# Minibinder design against a bacterial HTH cro/C1-type domain protein

The target is a bacterial protein containing a cro/C1-type helix-turn-helix (HTH) domain. Its binding site spans helices and loops, where hydrophobic side chains lie among several arginines. Every structure and binding outcome described here comes from computational prediction, not from measurement.

Target sequence: MPEENQVEVSSGNVFADLGLSNPEERLLKAELVRKISEIITNLNLTQVQAAEILGIDQPKVSLLIRGRLSGFSTDRLMDYLNKLGSDVEITVKPKPENRKFAQIIVV

Starting minibinder, 63 residues: SKTLRKLRKMLRKLRKKSPDYEIEMTNISTLDEGESEEIVRKAIRYAAKRFPQYREELEALLQ

Predicted structure:
Amino acid sequence: MPEENQVEVSSGNVFADLGLSNPEERLLKAELVRKISEIITNLNLTQVQAAEILGIDQPKVSLLIRGRLSGFSTDRLMDYLNKLGSDVEITVKPKPENRKFAQIIVV
Amino acid sequence: SKTLRKLRKMLRKLRKKSPDYEIEMTNISTLDEGESEEIVRKAIRYAAKRFPQYREELEALLQ
């Protein structure tokens, strides 16, 4: 695969590369879940403790951590970040000239 | 599907061995359980190409 050995950009989005619907939304949710999981790990929370903080039951925390995203909206994922003590800051700026399409990027 | 569960389990194990691939492996593991067997097998082949040191283990999931 050229990307593995050379600079060749497919889409940069595995969901698009696989031909799935809503690949940009899927990537955004995956990135938010990654941030949530990182915070839970860094705070050394058990799944029971995370469930209490997030206001959901432990089985739902398990689904979230495993990346089963169909049951979670972007809004809910951002709310989870707030409950874990993180601000969600949204910056809107012009796309760079060297990119054809604007994107939502999680940093 | 049963194949997807095997893929997710494999990727979770492989992330521990290769932290540099953590983001890419996590993204692949977020496929929904309702995805067709065709899509899941495509994802396995995709992963085998992206993580060539694990190609044999990943391709074994295709049988």

In the starting model, binder helix 2 lies against target Val14, Arg34, Gly67 and Leu69. The acidic loop after it forms salt bridges with target Arg26 and Arg68, and helix 3 covers target Val14, Asp17, Leu18 and Leu20. Each variant is made from the running best, initially this design, and compared with it.

## Helix 2, the acidic loop and helix 3

The first variant is Ile28Tyr/Glu35Gln. Binder Ile28, in helix 2, rests against target Val14, while Glu35 in the binder's loop pairs with target Arg26. The result is a predicted loss, and no reliable bound pose emerges. A bulky ring may fit poorly beside Val14, and glutamine cannot form the salt bridge, but the two effects cannot be separated.

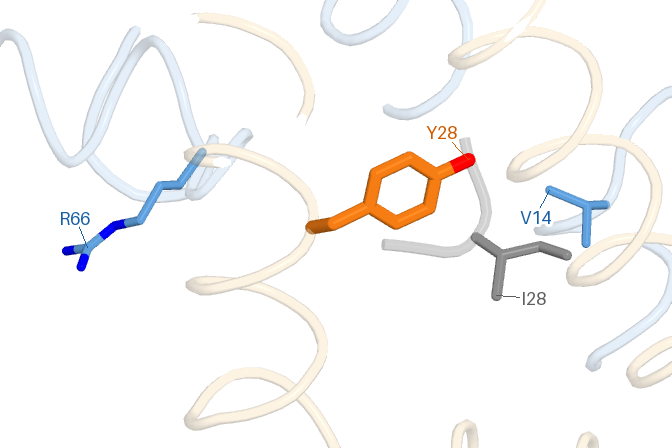
Ile28Tyr is laid onto the earlier pose near target Val14 and Arg66, with the old side chain gray, the new one orange and target residues blue. In every panel, a dashed line is a polar contact in that particular model; the discussion ignores those that don't recur across predictions.

Lys49Ala/Arg50Val replaces two basic residues in binder helix 3, neither in steady contact with the target. This variant is expected to be a weaker binder. It cannot be placed with confidence, and the contacts do not explain why.

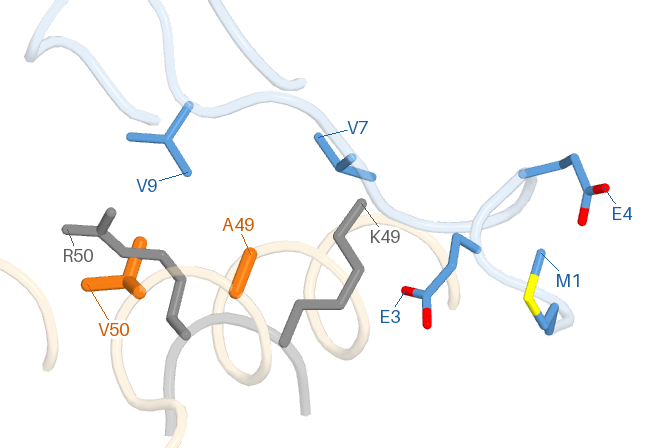
Lys49Ala/Arg50Val is shown with target Met1, Glu3, Glu4, Val7 and Val9.

Thr26Phe changes a helix 2 residue that only grazes target Arg34. The predicted gain is large, and the variant becomes the running best. The new ring lies against target Ala30, Val33, Arg34 and Gly67, probably burying a largely nonpolar patch that threonine is too short to cover. Binder Arg12 also comes near the like-charged target Arg66, evidently without cancelling the benefit.

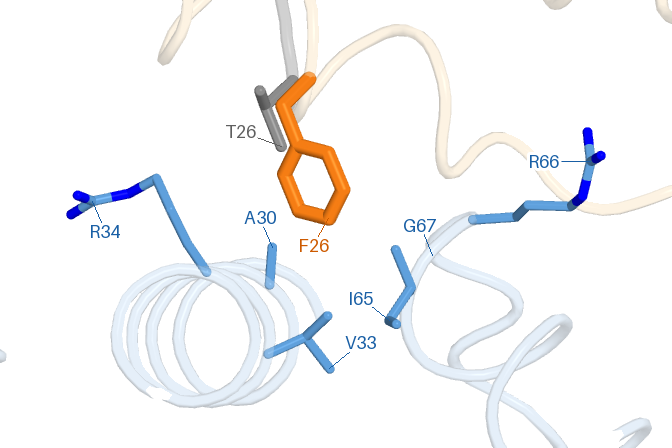
Thr26Phe is shown among target Ala30, Val33, Arg34 and Gly67.

In Ile28Trp/Arg50Lys, both original residues have only marginal contacts in the running best: binder Ile28 with target Val14, and binder Arg50 with target Ser10. The variant is far inferior by the score and has no dependable pose. As with tyrosine, a large aromatic at position 28 may be hard to accommodate, although neither is tested alone.

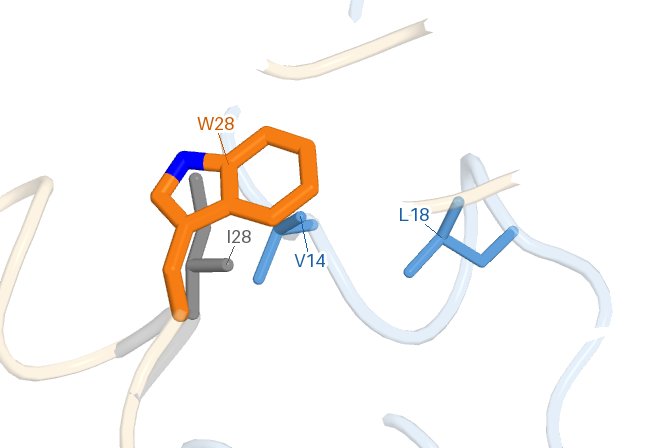
Ile28Trp is shown beside target Val14 and Leu18.

## Helix 2 against the target's Gly67 loop and Ala30 helix

Thr30Ile/Ile39Ala alters binder Thr30, which sits in helix 2 against target Gly67 and Leu69, and binder Ile39, which reaches from helix 3 to target Leu20. A large predicted loss follows. The binder shifts, neither new residue holds a steady contact, and its Phe26 leaves target Ala30. Added bulk at one position, lost packing at the other, or both could be responsible.

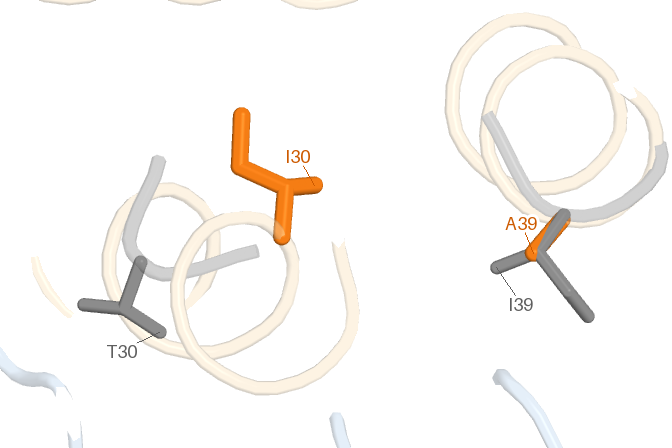
Thr30Ile/Ile39Ala is shown with the old binder laid onto the new pose and no target residue near enough to draw.

Thr30Ile/Tyr46Ile pairs the same helix 2 mutation with one in helix 3, where binder Tyr46 covers target Val14, Asp17 and Leu18 and hydrogen-bonds to Asp17. This combination is inferior by the score. In a shifted pose, binder Ile30 meets target Phe15, Ala30 and Gly67, while binder Phe26 again loses target Ala30. Binder Ile46 keeps target Asp17 and Leu18 but gives up Val14 and the hydrogen bond. New packing by binder Leu31 and Ile39 apparently does not compensate.

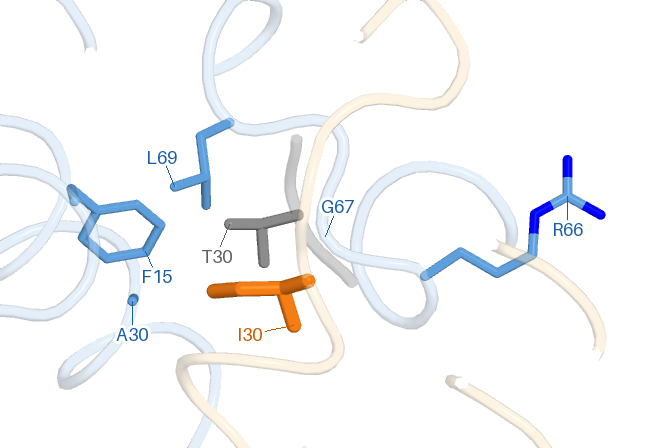
Thr30Ile is shown with target Phe15, Ala30, Gly67 and Leu69.

Thr30Gly/Glu33Lys removes the side chain facing target Gly67 and Leu69 and reverses the charge of the binder loop residue paired with target Arg68. The variant is expected to be a much weaker binder. The pose moves, binder Gly30 merely brushes target Arg26 and Gly67, and binder Lys33 finds no steady partner. The hydrogen bond from binder Asp32 to target Ser70 also disappears. Glycine may loosen the helix, and lysine is probably repelled by the target's arginines.

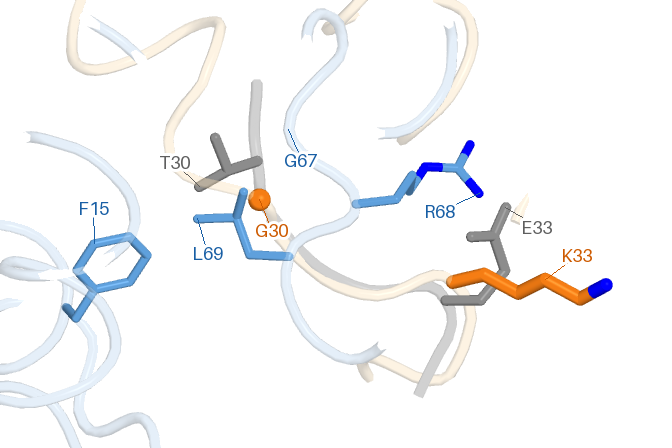
Thr30Gly/Glu33Lys is shown near target Phe15, Gly67, Arg68 and Leu69.

Thr30Val, on its own, exchanges a hydroxyl for a methyl group beside target Gly67 and Leu69. It brings a predicted loss. Valine keeps both contacts and adds target Phe15, and binder Leu31 and Glu33 gain packing, but binder Phe26 loses target Gly67. Since the two side chains are nearly the same shape, the hydroxyl may matter. More contacts do not necessarily make a better design.

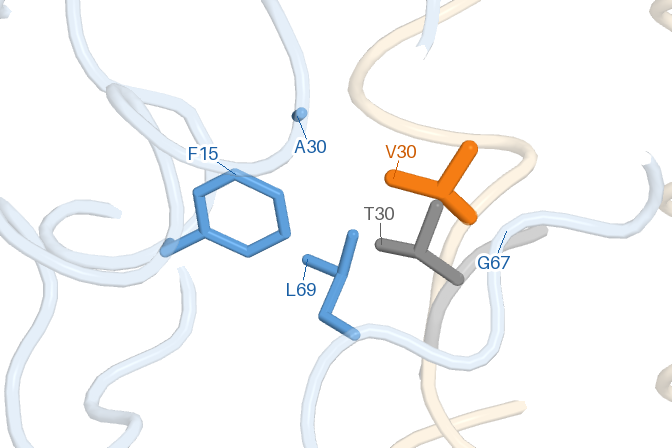
Thr30Val is shown against target Phe15, Ala30, Gly67 and Leu69.

Ser29Met/Thr30Pro changes the same threonine and its helix 2 neighbour, which lightly touches target Arg66. By the score, the pair is far inferior. No trustworthy pose is found. Proline lacks the backbone NH needed for helical hydrogen bonding and is the likelier cause, though methionine may contribute.

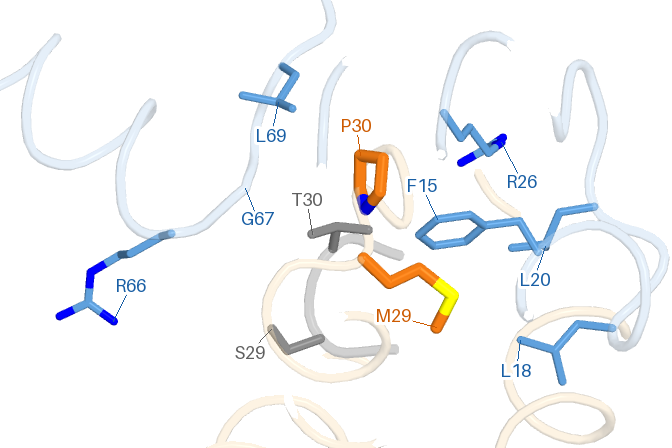
Ser29Met/Thr30Pro is shown with target residues including Phe15, Arg66, Gly67 and Leu69.

Phe26Met puts a flexible chain in place of the binder ring that covers target Ala30, Val33, Arg34 and Gly67. The predicted loss is large. Methionine retains only Val33 and Arg34, which suggests that this patch needs the ring's broad shape as well as hydrophobicity.

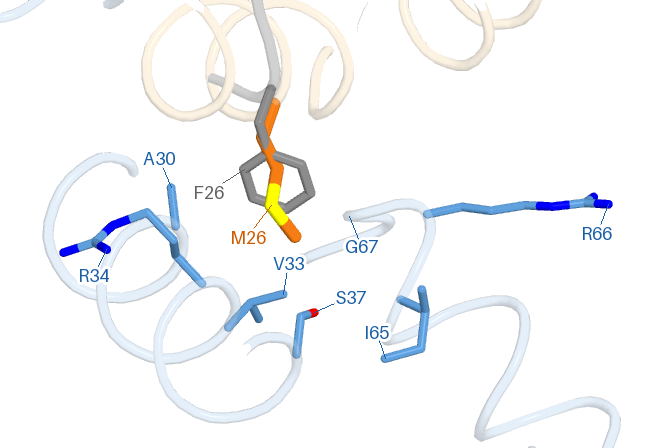
Phe26Met is shown among target Ala30, Val33, Arg34 and Gly67.

Phe26His/Lys42Arg replaces that ring along with binder Lys42 in helix 3, which lies against target Leu18 and hydrogen-bonds to its backbone. This variant is expected to be a far weaker binder, and its placement is uncertain. A smaller, more polar ring plausibly suits the patch poorly, but an effect of the arginine cannot be excluded.

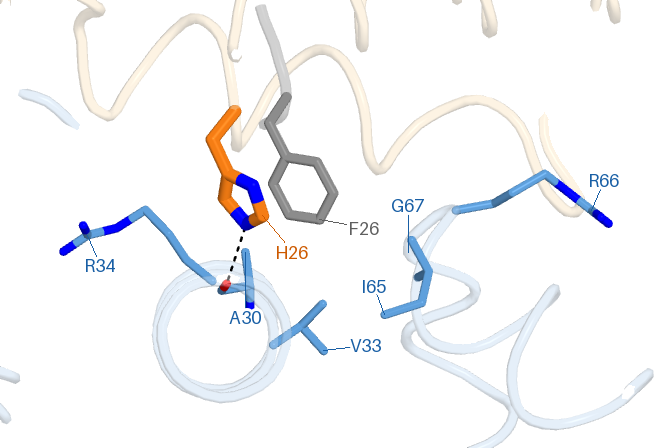
Phe26His is shown facing target Ala30, Val33, Arg34 and Gly67.

Thr30Trp introduces the largest side chain where threonine meets target Gly67 and Leu69. It proves far inferior by the score, so the running best still carries Thr26Phe alone. Tryptophan keeps those contacts and extends to target Ala30 and Val33, while binder Phe26 loses target Gly67. The two rings probably compete for the same surface.

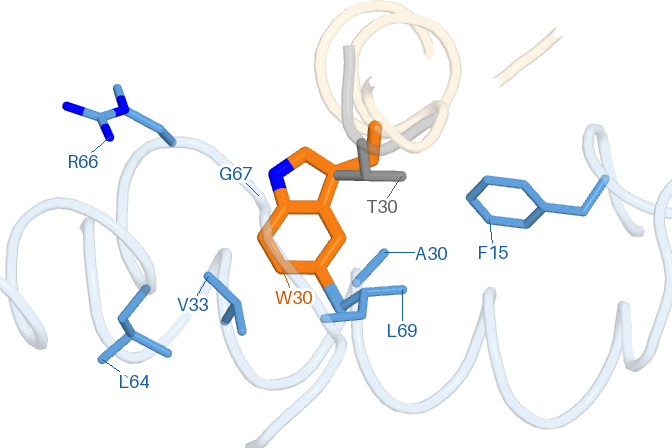
Thr30Trp is shown with target Phe15, Ala30, Val33, Gly67 and Leu69.

## Along helix 2, between target Val14 and Arg34

Asn27Gln/Ser29Ile lengthens binder Asn27, which contacts target Phe15, and replaces the serine that skims target Arg66. The variant is expected to be a stronger binder, and both mutations enter the running best. Binder Gln27 hydrogen-bonds to the backbone of target Gly12 and Val14 and nestles against target Val14, Phe15 and Leu27, whereas binder Ile29 hardly engages the target. Glutamine's extra reach is thus the likelier explanation, though it is not isolated. Elsewhere, binder Arg12 bonds to the backbone of target Arg66 and binder Glu22 pairs with target Arg34, while binder Asp32 loses its bond to target Ser70.

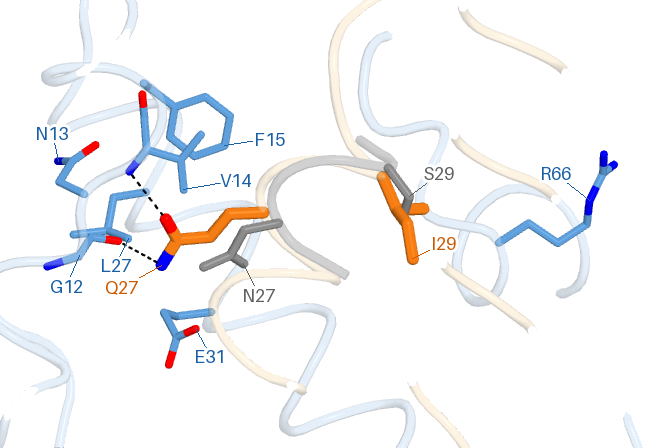
Asn27Gln/Ser29Ile is shown with target Gly12, Val14, Phe15, Leu27 and Arg66.

Ile23Pro/Thr30Ser changes the helix 2 residues that rest on target Arg34 and on target Gly67 and Leu69, respectively. The score is essentially unchanged, and neither mutation is kept. Proline still contacts Arg34 and serine keeps Leu69, while binder Arg8 gains packing against target Arg68 and binder Asp32 pairs with target Arg26. This tolerance fits a preference for a small, hydroxyl-bearing residue at binder position 30.

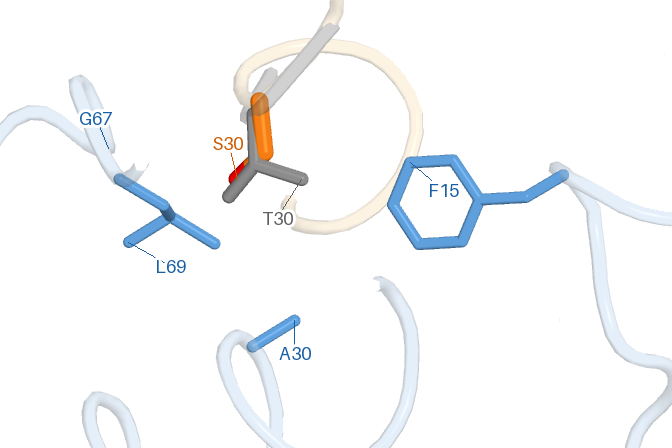
Thr30Ser is shown near target Phe15, Ala30, Gly67 and Leu69.

## The target's Gly12 to Leu18 segment

Glu24Ile/Ile28Leu alters two helix 2 residues beside target Val14, which the glutamate just reaches and the isoleucine lies against. The result is a predicted gain, and both mutations are carried forward. Binder Ile24 covers target Gly12 and Val14, binder Leu28 keeps the Val14 contact, and binder Glu33 regains its salt bridge with target Arg68. Replacing a charge with a nonpolar group beside valine probably helps, although leucine may share the credit.

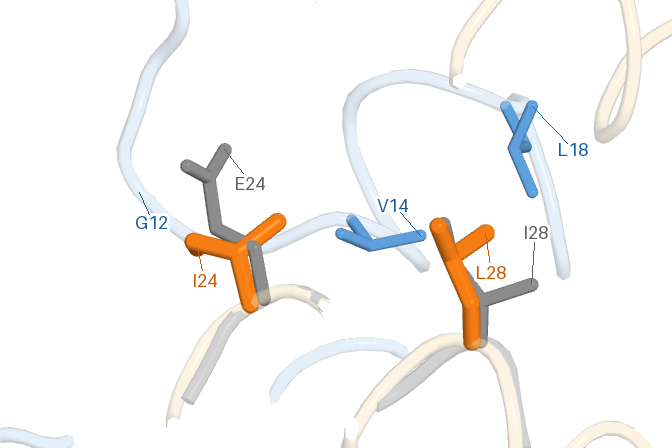
Glu24Ile/Ile28Leu is shown beside target Gly12, Val14 and Leu18.

Lys42Met removes the charge from the helix 3 residue that contacts target Leu18 and bonds to its backbone. Predicted binding stays about level, so the running best keeps lysine. Methionine touches target Val7 and Leu18 but loses the hydrogen bond, and binder Glu35 and Ala43 lose packing against target Leu20 and Leu18, respectively. These changes may roughly cancel.

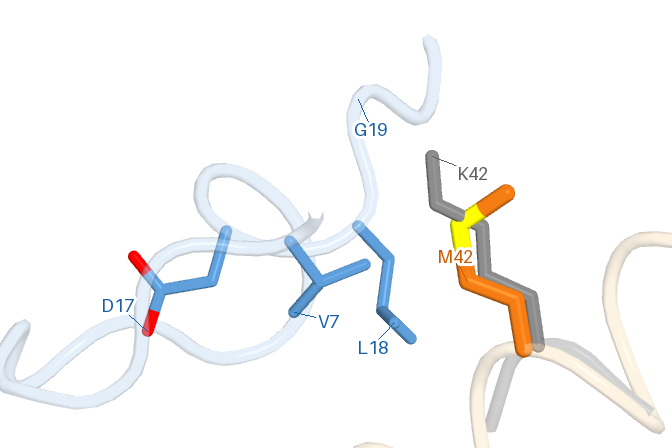
Lys42Met is shown with target Val7, Asp17, Leu18 and Gly19.

## The whole interface

The best design overall carries Glu24Ile/Thr26Phe/Asn27Gln/Ile28Leu/Ser29Ile. It is expected to be a much stronger binder than the starting design, and its interface is predicted with confidence.

Final sequence: SKTLRKLRKMLRKLRKKSPDYEIIMFQLITLDEGESEEIVRKAIRYAAKRFPQYREELEALLQ

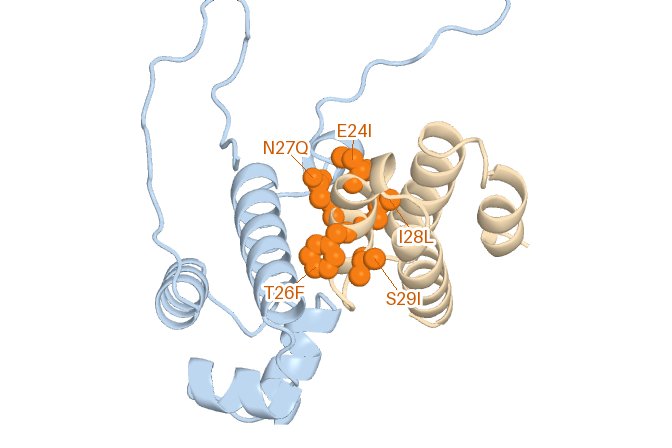
The final complex is shown with the target pale blue, the binder pale orange and side chains that differ from the start as orange spheres.

The predictions favor an interface centred on binder helix 2. Phenylalanine at position 26, covering target Ala30, Val33, Arg34 and Gly67, has the clearest support from single mutations. Position 30 appears to need a small side chain with a hydroxyl. Paired mutations support glutamine at 27, reaching the target backbone, and aliphatic residues at 24 and 28 around target Val14. Around this core, the model has binder Glu22, Glu33 and Glu35 pairing with target arginines, and binder Ile39, Lys42 and Tyr46 covering target Leu20, Leu18 and Asp17.

The predictions disfavor methionine at binder position 26 and valine or tryptophan at 30, even where contacts are added. Less certainly, because these mutations come in pairs, they argue against histidine at 26, large aromatics at 28, and isoleucine, glycine or proline at 30. The same caution applies to removing the loop's negative charges or trimming the side chains of helix 3.